# Designing a Nanobody Against Acid Stress Protein IbaG

The target is the acid stress protein IbaG from Gammaproteobacteria.

Target sequence: MLGFASPCSSQLRTIPRLSNAVVSVNGMGMQVELIEQRLLEHFPSSDVKVNGDGSHFDVRVVSAAFLDLRAVKRQQLVYAAVNDWIKDGSLHAINIKALTPDEAQP

Starting nanobody, numbered sequentially along the chain: QVQLQESGGGLVQPGGSLRLSCAASGFTSSIYYMRWYRQAPGEEREFVAFIDIKFGITNYADSVKGRFTISRDNGKNTLYLQMNSLKPEDTAVYFCVALTRNDEESWGQGTQVTVSS

Co-folded model of the target and the binder:
Amino acid sequence: MLGFASPCSSQLRTIPRLSNAVVSVNGMGMQVELIEQRLLEHFPSSDVKVNGDGSHFDVRVVSAAFLDLRAVKRQQLVYAAVNDWIKDGSLHAINIKALTPDEAQP
Amino acid sequence: QVQLQESGGGLVQPGGSLRLSCAASGFTSSIYYMRWYRQAPGEEREFVAFIDIKFGITNYADSVKGRFTISRDNGKNTLYLQMNSLKPEDTAVYFCVALTRNDEESWGQGTQVTVSS
Repeated sequence: MLGFASPCSSQLRTIPRLSNAVVSVNGMGMQVELIEQRLLEHFPSSDVKVNGDGSHFDVRVVSAAFLDLRAVKRQQLVYAAVNDWIKDGSLHAINIKALTPDEAQP
Repeated sequence: QVQLQESGGGLVQPGGSLRLSCAASGFTSSIYYMRWYRQAPGEEREFVAFIDIKFGITNYADSVKGRFTISRDNGKNTLYLQMNSLKPEDTAVYFCVALTRNDEESWGQGTQVTVSS
């Protein structure tokens, strides 16, 4: 029981906008902004939208990197960008929509 | 700016092999993805192979899968395309393409590959 008694005050210190690097490192709850930042680093000039409820994340990446790639390869690229979080358990569930700019047109 | 120069093209018999090289110069640290494309006379440019620089994830056109291998030498900023079991249908000018973090495409001048008996 004592290991589960997380102080409520520590949750208030995890405001992602103010301390993004510190919040992401230790396997604490994964946050939308951290996933977005990582994906923007790995997909230059991309359009990234991440939504989630803390247990399931929907990720939309629009990038020229996906030109002429099949869906499974696109997903492999996105997974590779966050694989360390998947391996350490910080990121459990991610649903990926990987589009080229042409595919993303209305 | 990134500049690309292909080499290694030539005339080869069906079933033969060639290794294309693409030497990158300039601001090469900005390159994130590299591709090979090819274009035969009177045809549209065709995707051949892709490599992600950081993770080494590759993808190939169905027409070359199992015969061609894309790779790169990190220390020399050189992209390779190993082409085995060449067919007359592989005859084309082959272009190396780099995509940079500024969403800029850089294209090489192309190298001719001719597969003929």

Everything said here about structure and binding comes from computational prediction; none of it was measured in an experiment.

## 1. Arg35 to Phe, Asp52 to Phe and Leu99 to Asn

The first variant changed one residue in each binding loop of the starting design: Arg35 to Phe in CDR1, Asp52 to Phe in CDR2 and Leu99 to Asn in CDR3. Predicted affinity decreased sharply, and the parent sequence was kept. In the parent model, the Arg35 side chain hydrogen-bonded to the backbone of the target's Ala65 and Leu67 and also packed on Leu67. Asp52 lay against the target's Leu77, and Leu99 against its Ala64. The variant gave no dependable placement, so its new contacts could not be read. One likely factor is that phenylalanine has no polar group to replace the hydrogen bonds of Arg35, but the three substitutions were not separated.

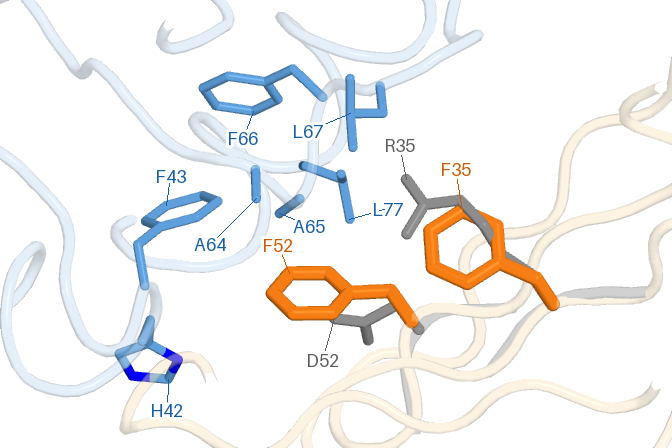
Arg35 to Phe and Asp52 to Phe, with the old side chains gray, the new ones orange and target residues, including Ala65, Leu67 and Leu77, blue; the variant is laid onto the earlier design's pose. Dashes in these pictures mark polar contacts in a single prediction; the text counts only contacts that most of the models share.

## 2. Phe55 to Leu and Asn102 to Tyr

This variant combined Phe55 to Leu in CDR2 with Asn102 to Tyr in CDR3. Predicted binding was stronger, and both substitutions were carried forward. Phe55 had packed on the target's Ala80; Leu55 kept that contact and added one with His42. Residue 102 sat at the margin of the interface, with only a slight contact to the target's Ser45 before and after. Elsewhere, the Asn59 side chain lost its hydrogen bond to the backbone of the target's Asp68, so the gain came despite a lost polar contact. The smaller, flexible leucine may have fitted this surface better than the phenylalanine ring, though the contribution of Tyr102 was not tested separately.

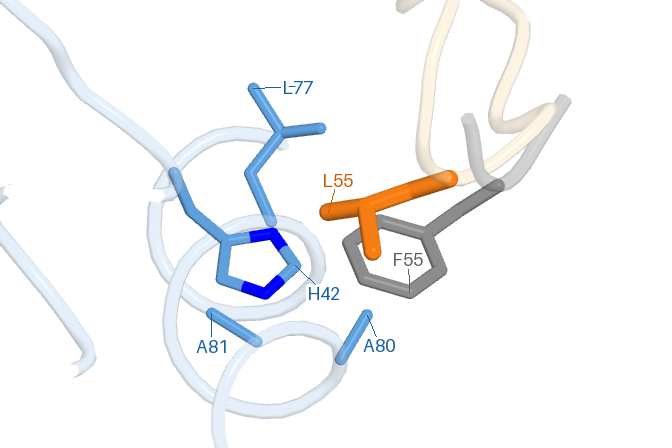
Phe55 to Leu, shown with the target's His42, Leu77, Ala80 and Ala81.

## 3. Arg35 to Met and Arg101 to Trp

Here Arg35 became Met in CDR1 and Arg101 became Trp in CDR3. The pair was predicted to diminish binding greatly, and the parent sequence stayed in place. Arg35 had supplied side-chain hydrogen bonds to the backbone of the target's Ala65 and Leu67. Arg101 had packed on the target's Pro44, while its own backbone hydrogen-bonded to Ser45. No reliable arrangement emerged for the variant. Methionine is long enough to fill some of the space left by arginine but is uncharged and a poor hydrogen-bonding partner, which plausibly contributed. The large tryptophan ring may also have mattered, and the test could not tell the two apart.

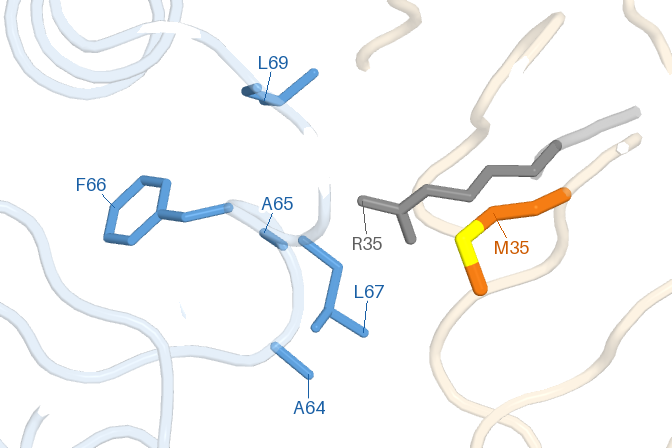
Arg35 to Met, shown with the target's Ala64, Ala65, Phe66, Leu67 and Leu69.

## 4. Arg35 to Leu and Tyr102 to Arg

The next variant replaced Arg35 with Leu and Tyr102 with Arg. Predicted affinity fell by a large margin, so neither substitution was retained. Arg35 had held the backbone of the target's Ala65 and Leu67 through its side chain, whereas Tyr102 had made only a marginal contact with Ser45. The variant's interface was not resolved with confidence. Leucine is nonpolar and could not have restored the hydrogen bonds of Arg35, a probable reason for at least part of the loss. The new positive charge at position 102 remained a possible contributor.

## 5. Arg35 to Lys and Asp52 to Pro

This variant made a milder change at one position, Arg35 to Lys, and a more drastic one at another, Asp52 to Pro in CDR2. Predicted binding was far weaker, and the parent sequence was unchanged. Arg35 had hydrogen-bonded to the backbone of the target's Ala65 and Leu67, and Asp52 had packed on Leu77. Neither replacement could be assigned trustworthy contacts. Lysine preserves the positive charge but has fewer hydrogen-bonding groups than arginine, so charge alone may not have been enough at position 35. Proline also restricts the backbone, however, and the loss could have come largely from position 52.

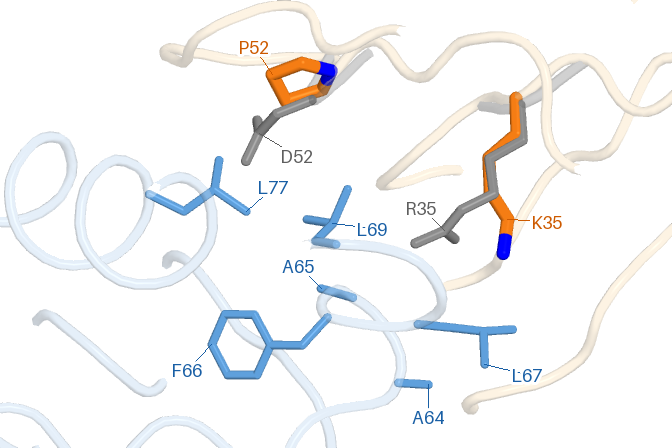
Arg35 to Lys and Asp52 to Pro, laid onto the earlier design's pose, with target residues including Ala65, Leu67 and Leu77.

## 6. Arg35 to Met and Asn59 to Pro

Methionine was placed at position 35 again, this time with Asn59 to Pro in CDR2. Predicted affinity decreased heavily, and the parent sequence remained the reference. In that parent, the Arg35 side chain bonded to the backbone of the target's Ala65 and Leu67, while Asn59 packed on Leu69 and Lys73. The model of the variant was too uncertain to show what replaced these contacts. The loss of arginine's polar groups again offers a reasonable explanation. Since proline could have disturbed the CDR2 backbone, the result did not isolate the effect of Met35.

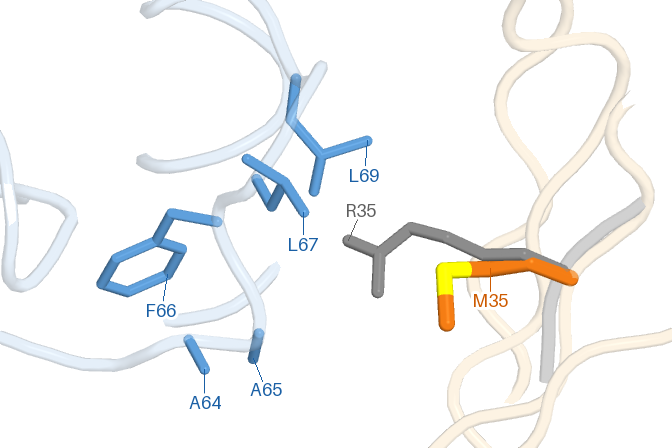
Arg35 to Met, laid onto the earlier design's pose, with the target's Ala64, Ala65, Phe66, Leu67 and Leu69.

## 7. Tyr32 to Glu and Asn59 to Trp

The substitutions were Tyr32 to Glu in CDR1 and Asn59 to Trp in CDR2. Together they were predicted to diminish binding severely, and both were dropped. Tyr32 had packed on the target's Pro44, and Asn59 on its Leu69 and Lys73. The altered interface could not be modelled with confidence. Glutamate removed an aromatic ring and put a negative charge where the neighbor was a nonpolar proline, a mismatch that probably hurt. Tryptophan is also much larger than asparagine, so blame could not be assigned to one position.

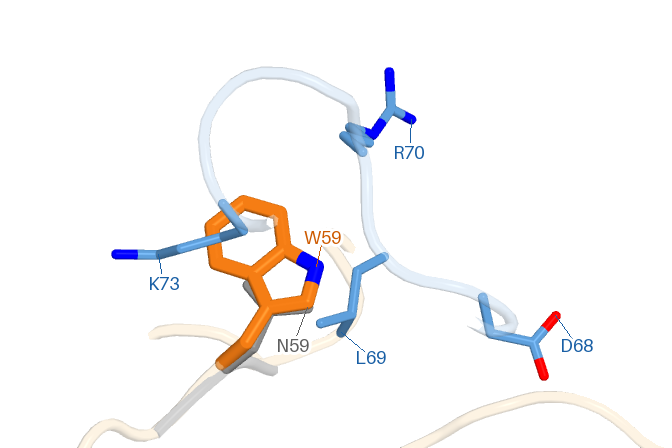
Asn59 to Trp, shown with the target's Asp68, Leu69, Arg70 and Lys73.

## 8. Phe50 to Met, Leu55 to Ile and Tyr102 to His

Three substitutions were combined: Phe50 to Met and Leu55 to Ile in CDR2, and Tyr102 to His in CDR3. Predicted affinity fell steeply, leaving the parent sequence as it was. Phe50 had packed on the target's Leu69 and Leu77, and Leu55 on His42 and Ala80; Tyr102 had scarcely met Ser45. No dependable contacts were available for the replacements. Methionine is nonpolar but lacks the aromatic ring of Phe50, which may have weakened the contact with the two leucines. Isoleucine differs from leucine only in shape, and its share of the loss stayed unknown.

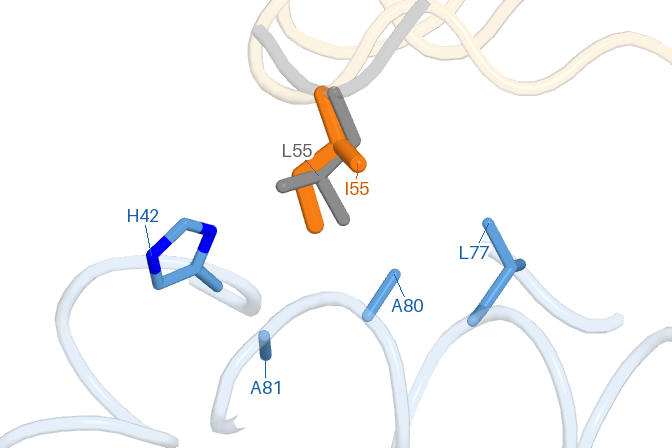
Leu55 to Ile, laid onto the earlier design's pose, with the target's His42, Leu77, Ala80 and Ala81.

## 9. Asp52 to Asn and Tyr102 to Phe

This variant carried two small changes, Asp52 to Asn and Tyr102 to Phe. Even so, predicted binding was much weaker, and the parent sequence was kept. Asp52 had packed on the target's Leu77, and Tyr102 had only a marginal contact with Ser45. The variant lacked a well-defined modelled interface. Asparagine is close to aspartate in size but has no negative charge, so the charge at position 52 may have been useful. The recorded contact with a nonpolar leucine does not explain why, and the lost hydroxyl at position 102 was not ruled out.

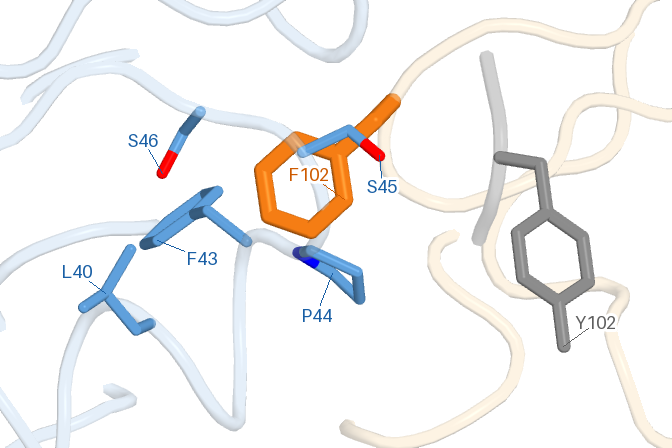
Tyr102 to Phe, laid onto the earlier design's pose, with the target's Leu40, Phe43, Pro44, Ser45 and Ser46.

## 10. Phe50 to Leu and Leu55 to Tyr

Two CDR2 residues changed here: Phe50 to Leu and Leu55 to Tyr. Predicted affinity dropped markedly, and neither substitution was adopted. Phe50 had covered the target's Leu69 and Leu77, while Leu55 had packed on His42 and Ala80. The new arrangement was not predicted reliably. Leucine is smaller than phenylalanine and has no ring, so it may have covered the target's leucines less fully. Tyr55 brought back an aromatic ring at a position where the starting design had one, now with a hydroxyl, and its separate effect could not be judged.

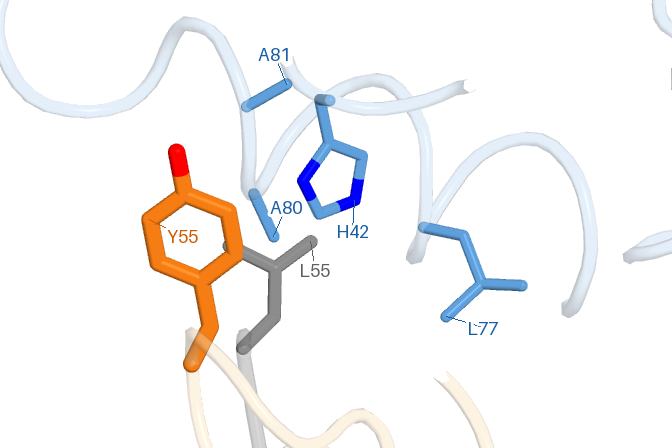
Leu55 to Tyr, shown with the target's His42, Leu77, Ala80 and Ala81.

## 11. Tyr33 to Ile, Lys54 to Pro and Arg101 to Lys

The variant joined Tyr33 to Ile in CDR1, Lys54 to Pro in CDR2 and Arg101 to Lys in CDR3. Predicted affinity increased, and all three substitutions entered the parent sequence. Ile33 still packed on the target's Ala65 but lost the side-chain hydrogen bond that Tyr33 had made to the backbone of His42. Pro54 gave up the contact of Lys54 with His42. Lys101 preserved both the packing on Pro44 and the backbone hydrogen bond to Ser45. Around them, Tyr32 gained contact with the target's Ala65, Leu55 gained Leu77, and Arg35 added a hydrogen bond to the backbone of Ala64 while losing its packing on Leu67. Better nonpolar contact may have outweighed the lost interactions, but no single substitution could be credited.

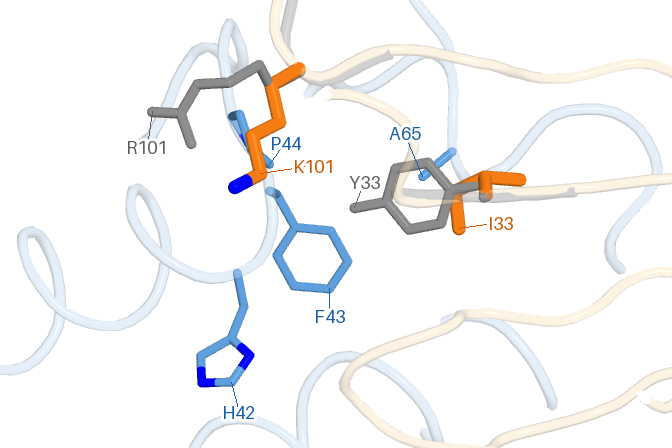
Arg101 to Lys and Tyr33 to Ile, shown with the target's His42, Phe43, Pro44 and Ala65.

## 12. Tyr32 to Glu and Tyr102 to Phe

Glutamate returned at position 32, now alongside Tyr102 to Phe. The pair was predicted to diminish binding strongly, and the parent sequence did not change. Tyr32 had by then packed on both Pro44 and Ala65 of the target, while Tyr102 remained a peripheral residue near Ser45. The variant's contacts could not be established. As before, a charged side chain was probably poorly suited to nonpolar neighbors. Removing the hydroxyl at position 102 looked like the smaller disturbance, but it was not examined alone.

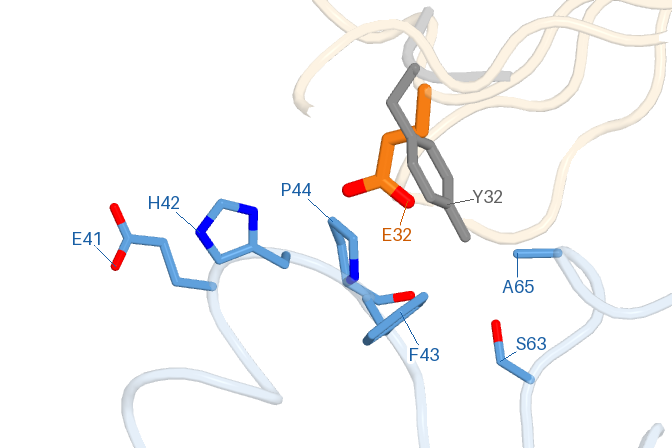
Tyr32 to Glu, laid onto the earlier design's pose, with target residues including His42, Pro44 and Ala65.

## 13. Tyr102 to His, Asp103 to Leu and Glu105 to Asp

All three substitutions fell in CDR3: Tyr102 to His, Asp103 to Leu and Glu105 to Asp. Predicted binding was far weaker than with the parent sequence, which was retained. Here the local contacts could be compared. His102 kept the slight contact with the target's Ser45, and Leu103 still packed on that residue. Asp105 lost the faint contact Glu105 had made with Leu67. Farther away, Tyr32 lost Ala65 and Leu55 lost Leu77. Replacing a charged aspartate with a nonpolar leucine beside a polar serine may have been unfavorable, but the surviving contacts only partly explain so large a fall.

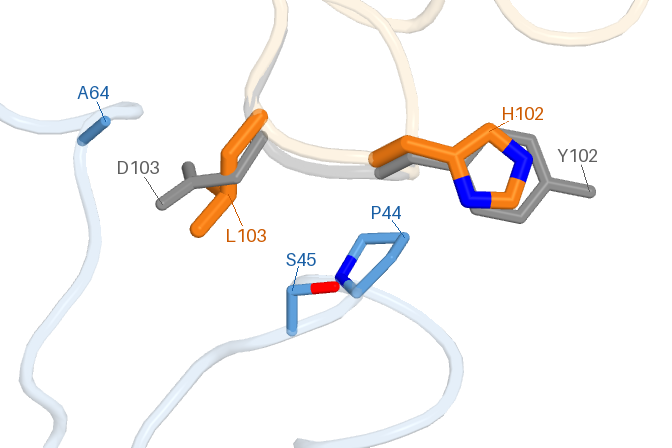
Asp103 to Leu and Tyr102 to His, shown with the target's Pro44, Ser45 and Ala64.

## 14. Arg35 to Tyr and Leu55 to Val

This variant paired Arg35 to Tyr with Leu55 to Val. Predicted affinity decreased greatly, and both residues reverted to those of the parent. The Arg35 side chain had hydrogen-bonded to the backbone of the target's Ala64, Ala65 and Leu67; Leu55 had packed on His42, Leu77 and Ala80. No firm model of the new contacts was obtained. Tyrosine can form hydrogen bonds but has fewer polar groups than arginine, so it may have been unable to replace the whole set. Valine is also shorter than leucine, leaving a second possible cause.

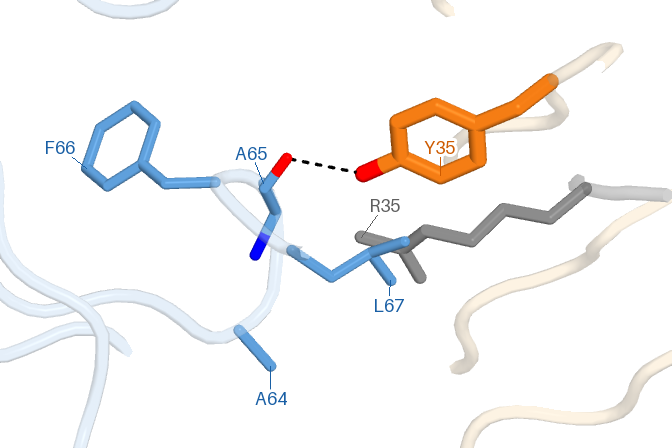
Arg35 to Tyr, shown with the target's Ala64, Ala65, Phe66 and Leu67.

## 15. Arg35 to Phe, Phe50 to Tyr and Thr58 to Asp

The variant contained Arg35 to Phe, Phe50 to Tyr and Thr58 to Asp. Its predicted affinity was much lower, and the parent sequence stood. Arg35 had bonded to the backbone of the target's Ala64, Ala65 and Leu67, Phe50 had packed on Leu69 and Leu77, and the backbone of Thr58 had hydrogen-bonded to Lys73. The replacement contacts were too uncertain to interpret. Phenylalanine again lacked the polar groups of Arg35, a likely contributor. Tyr50 kept an aromatic ring but added a hydroxyl, and Asp58 added a charge; their individual effects remained open.

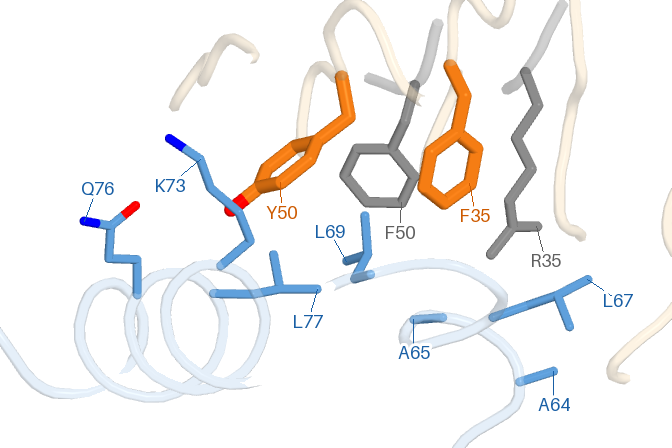
Phe50 to Tyr and Arg35 to Phe, shown with target residues including Ala65, Leu67, Leu69 and Leu77.

## 16. Arg35 to Leu and Leu99 to Asp

Arg35 to Leu was combined with Leu99 to Asp in CDR3. Predicted binding weakened dramatically, and neither change was kept. The parent had Arg35 hydrogen-bonded to the backbone of the target's Ala64, Ala65 and Leu67, with Leu99 packed on Ala64. The model offered no secure view of the variant's interface. Asp99 placed a charge where a nonpolar side chain had faced an alanine, which may have been costly. Leu35 also removed arginine's polar groups, so the two effects could not be disentangled.

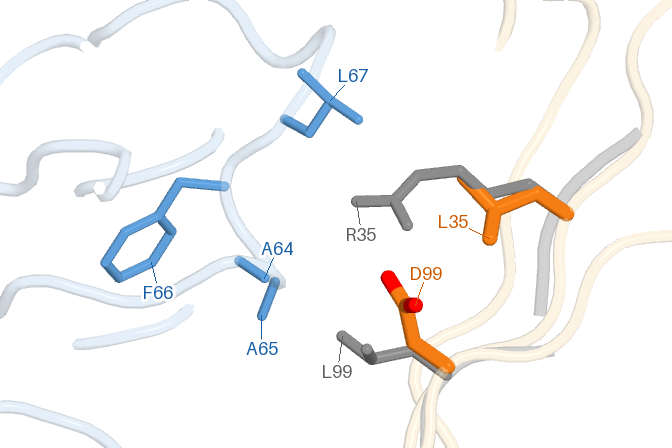
Arg35 to Leu and Leu99 to Asp, laid onto the earlier design's pose, with the target's Ala64, Ala65, Phe66 and Leu67.

## 17. Leu55 to Gly, Thr58 to Val and Leu99 to Tyr

Leu55 to Gly and Thr58 to Val altered CDR2, while Leu99 to Tyr altered CDR3. Predicted affinity fell drastically, so the parent sequence was preserved. Leu55 had packed on the target's His42, Leu77 and Ala80, and Gly55 held none of these contacts. Tyr99 likewise had no lasting contact in place of the one between Leu99 and Ala64. Val58 retained the backbone hydrogen bond to Lys73. Glycine has no side chain with which to cover a nonpolar surface, a plausible source of part of the loss, with Tyr99 another candidate.

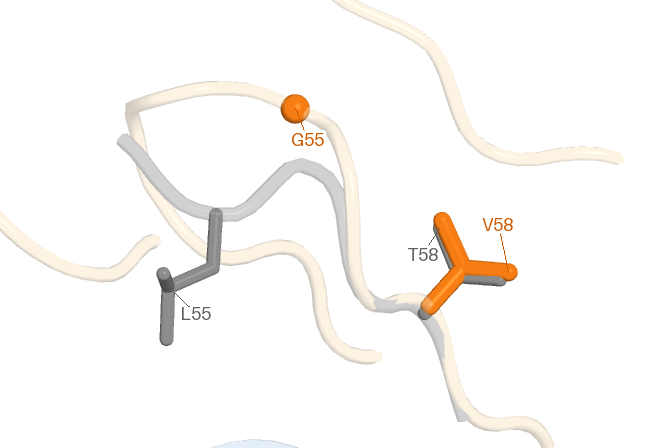
Leu55 to Gly and Thr58 to Val, with the old binder laid onto the new pose and no target residue close enough to be drawn.

## 18. Lys101 to Ser and Tyr102 to Ile

Two neighboring CDR3 residues changed, Lys101 to Ser and Tyr102 to Ile. Predicted affinity stayed about the same, and the parent sequence, with Lys101 and Tyr102, was retained. Ser101 still packed on the target's Pro44, and its backbone still hydrogen-bonded to Ser45. Ile102 kept the same slight contact with Ser45 as Tyr102. The unchanged contacts agree with the unchanged prediction. Because the key hydrogen bond came from the backbone, the side chain at position 101 probably had some freedom to vary.

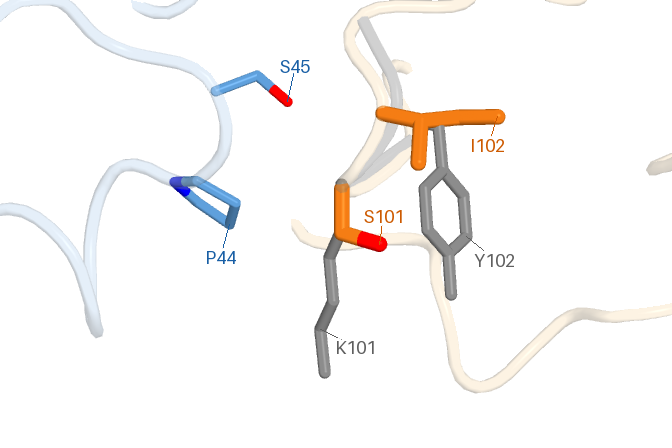
Lys101 to Ser and Tyr102 to Ile, shown with the target's Pro44 and Ser45.

## 19. Arg35 to Ser and Thr58 to Met

The substitutions were Arg35 to Ser in CDR1 and Thr58 to Met in CDR2. Predicted binding was far weaker, and the parent sequence was left intact. Arg35 had reached the backbone of the target's Ala64, Ala65 and Leu67 with its side chain, while the backbone of Thr58 had bonded to Lys73. The variant's pose was not reliable enough to trace either interaction. Serine is polar but much shorter than arginine, so it probably could not span the same contacts. Met58 was an untested second influence.

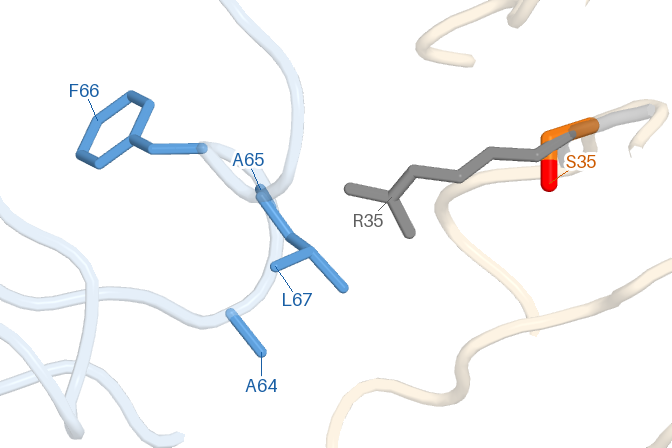
Arg35 to Ser, laid onto the earlier design's pose, with the target's Ala64, Ala65, Phe66 and Leu67.

## The best design and what this target wants

The best design was the parent sequence from the eleventh variant. It differed from the start by Tyr33 to Ile, Lys54 to Pro, Phe55 to Leu, Arg101 to Lys and Asn102 to Tyr, and its predicted affinity was far higher.

Final sequence: QVQLQESGGGLVQPGGSLRLSCAASGFTSSIYIMRWYRQAPGEEREFVAFIDIPLGITNYADSVKGRFTISRDNGKNTLYLQMNSLKPEDTAVYFCVALTKYDEESWGQGTQVTVSS

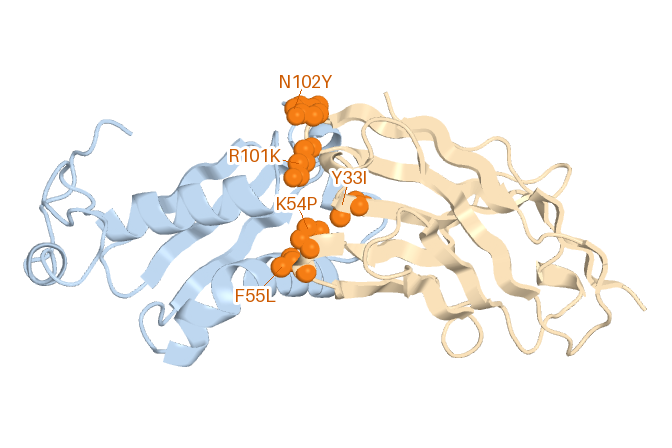
The whole final complex, with the target pale blue, the binder pale orange and the side chains that differ from the start shown as orange spheres.

The predictions favor keeping arginine at binder position 35, where its side chain hydrogen-bonds to the backbone of the target's Ala64, Ala65 and Leu67. Phe, Met, Leu, Lys, Tyr and Ser all accompanied large losses there. Each came with another substitution, so the case is consistent rather than proven.

Around that anchor, the predictions favor nonpolar and aromatic side chains. Tyr32 suits the target's Pro44 and Ala65, and glutamate there is best avoided. Phe50 covers Leu69 and Leu77; Met, Leu and Tyr all appeared in much weaker variants. Leu55 meets His42, Leu77 and Ala80, and Ile, Val, Tyr and Gly each coincided with a large loss. Ile33 against Ala65 and Leu99 against Ala64 fit the same pattern, although neither was tested alone.

Polar positions call for caution. Asp52 is best kept, since Phe, Pro and Asn all accompanied steep declines. Pro and Trp are doubtful at position 59, as are Asp and Met at position 58, where the hydrogen bond to Lys73 comes from the backbone. Asp103 also appears worth keeping beside Ser45. The modelled salt bridge between the binder's Asp62 and the target's Arg70 was never challenged, so leaving it alone is simply prudent.

The edge of CDR3 seems more forgiving. At position 101, Lys and Ser were predicted to perform alike, while Trp appeared only in a much weaker variant. At position 102, Tyr and Ile were comparable in that same paired test, which suggests that this residue matters less than the anchor at Arg35 and the nonpolar contacts around it.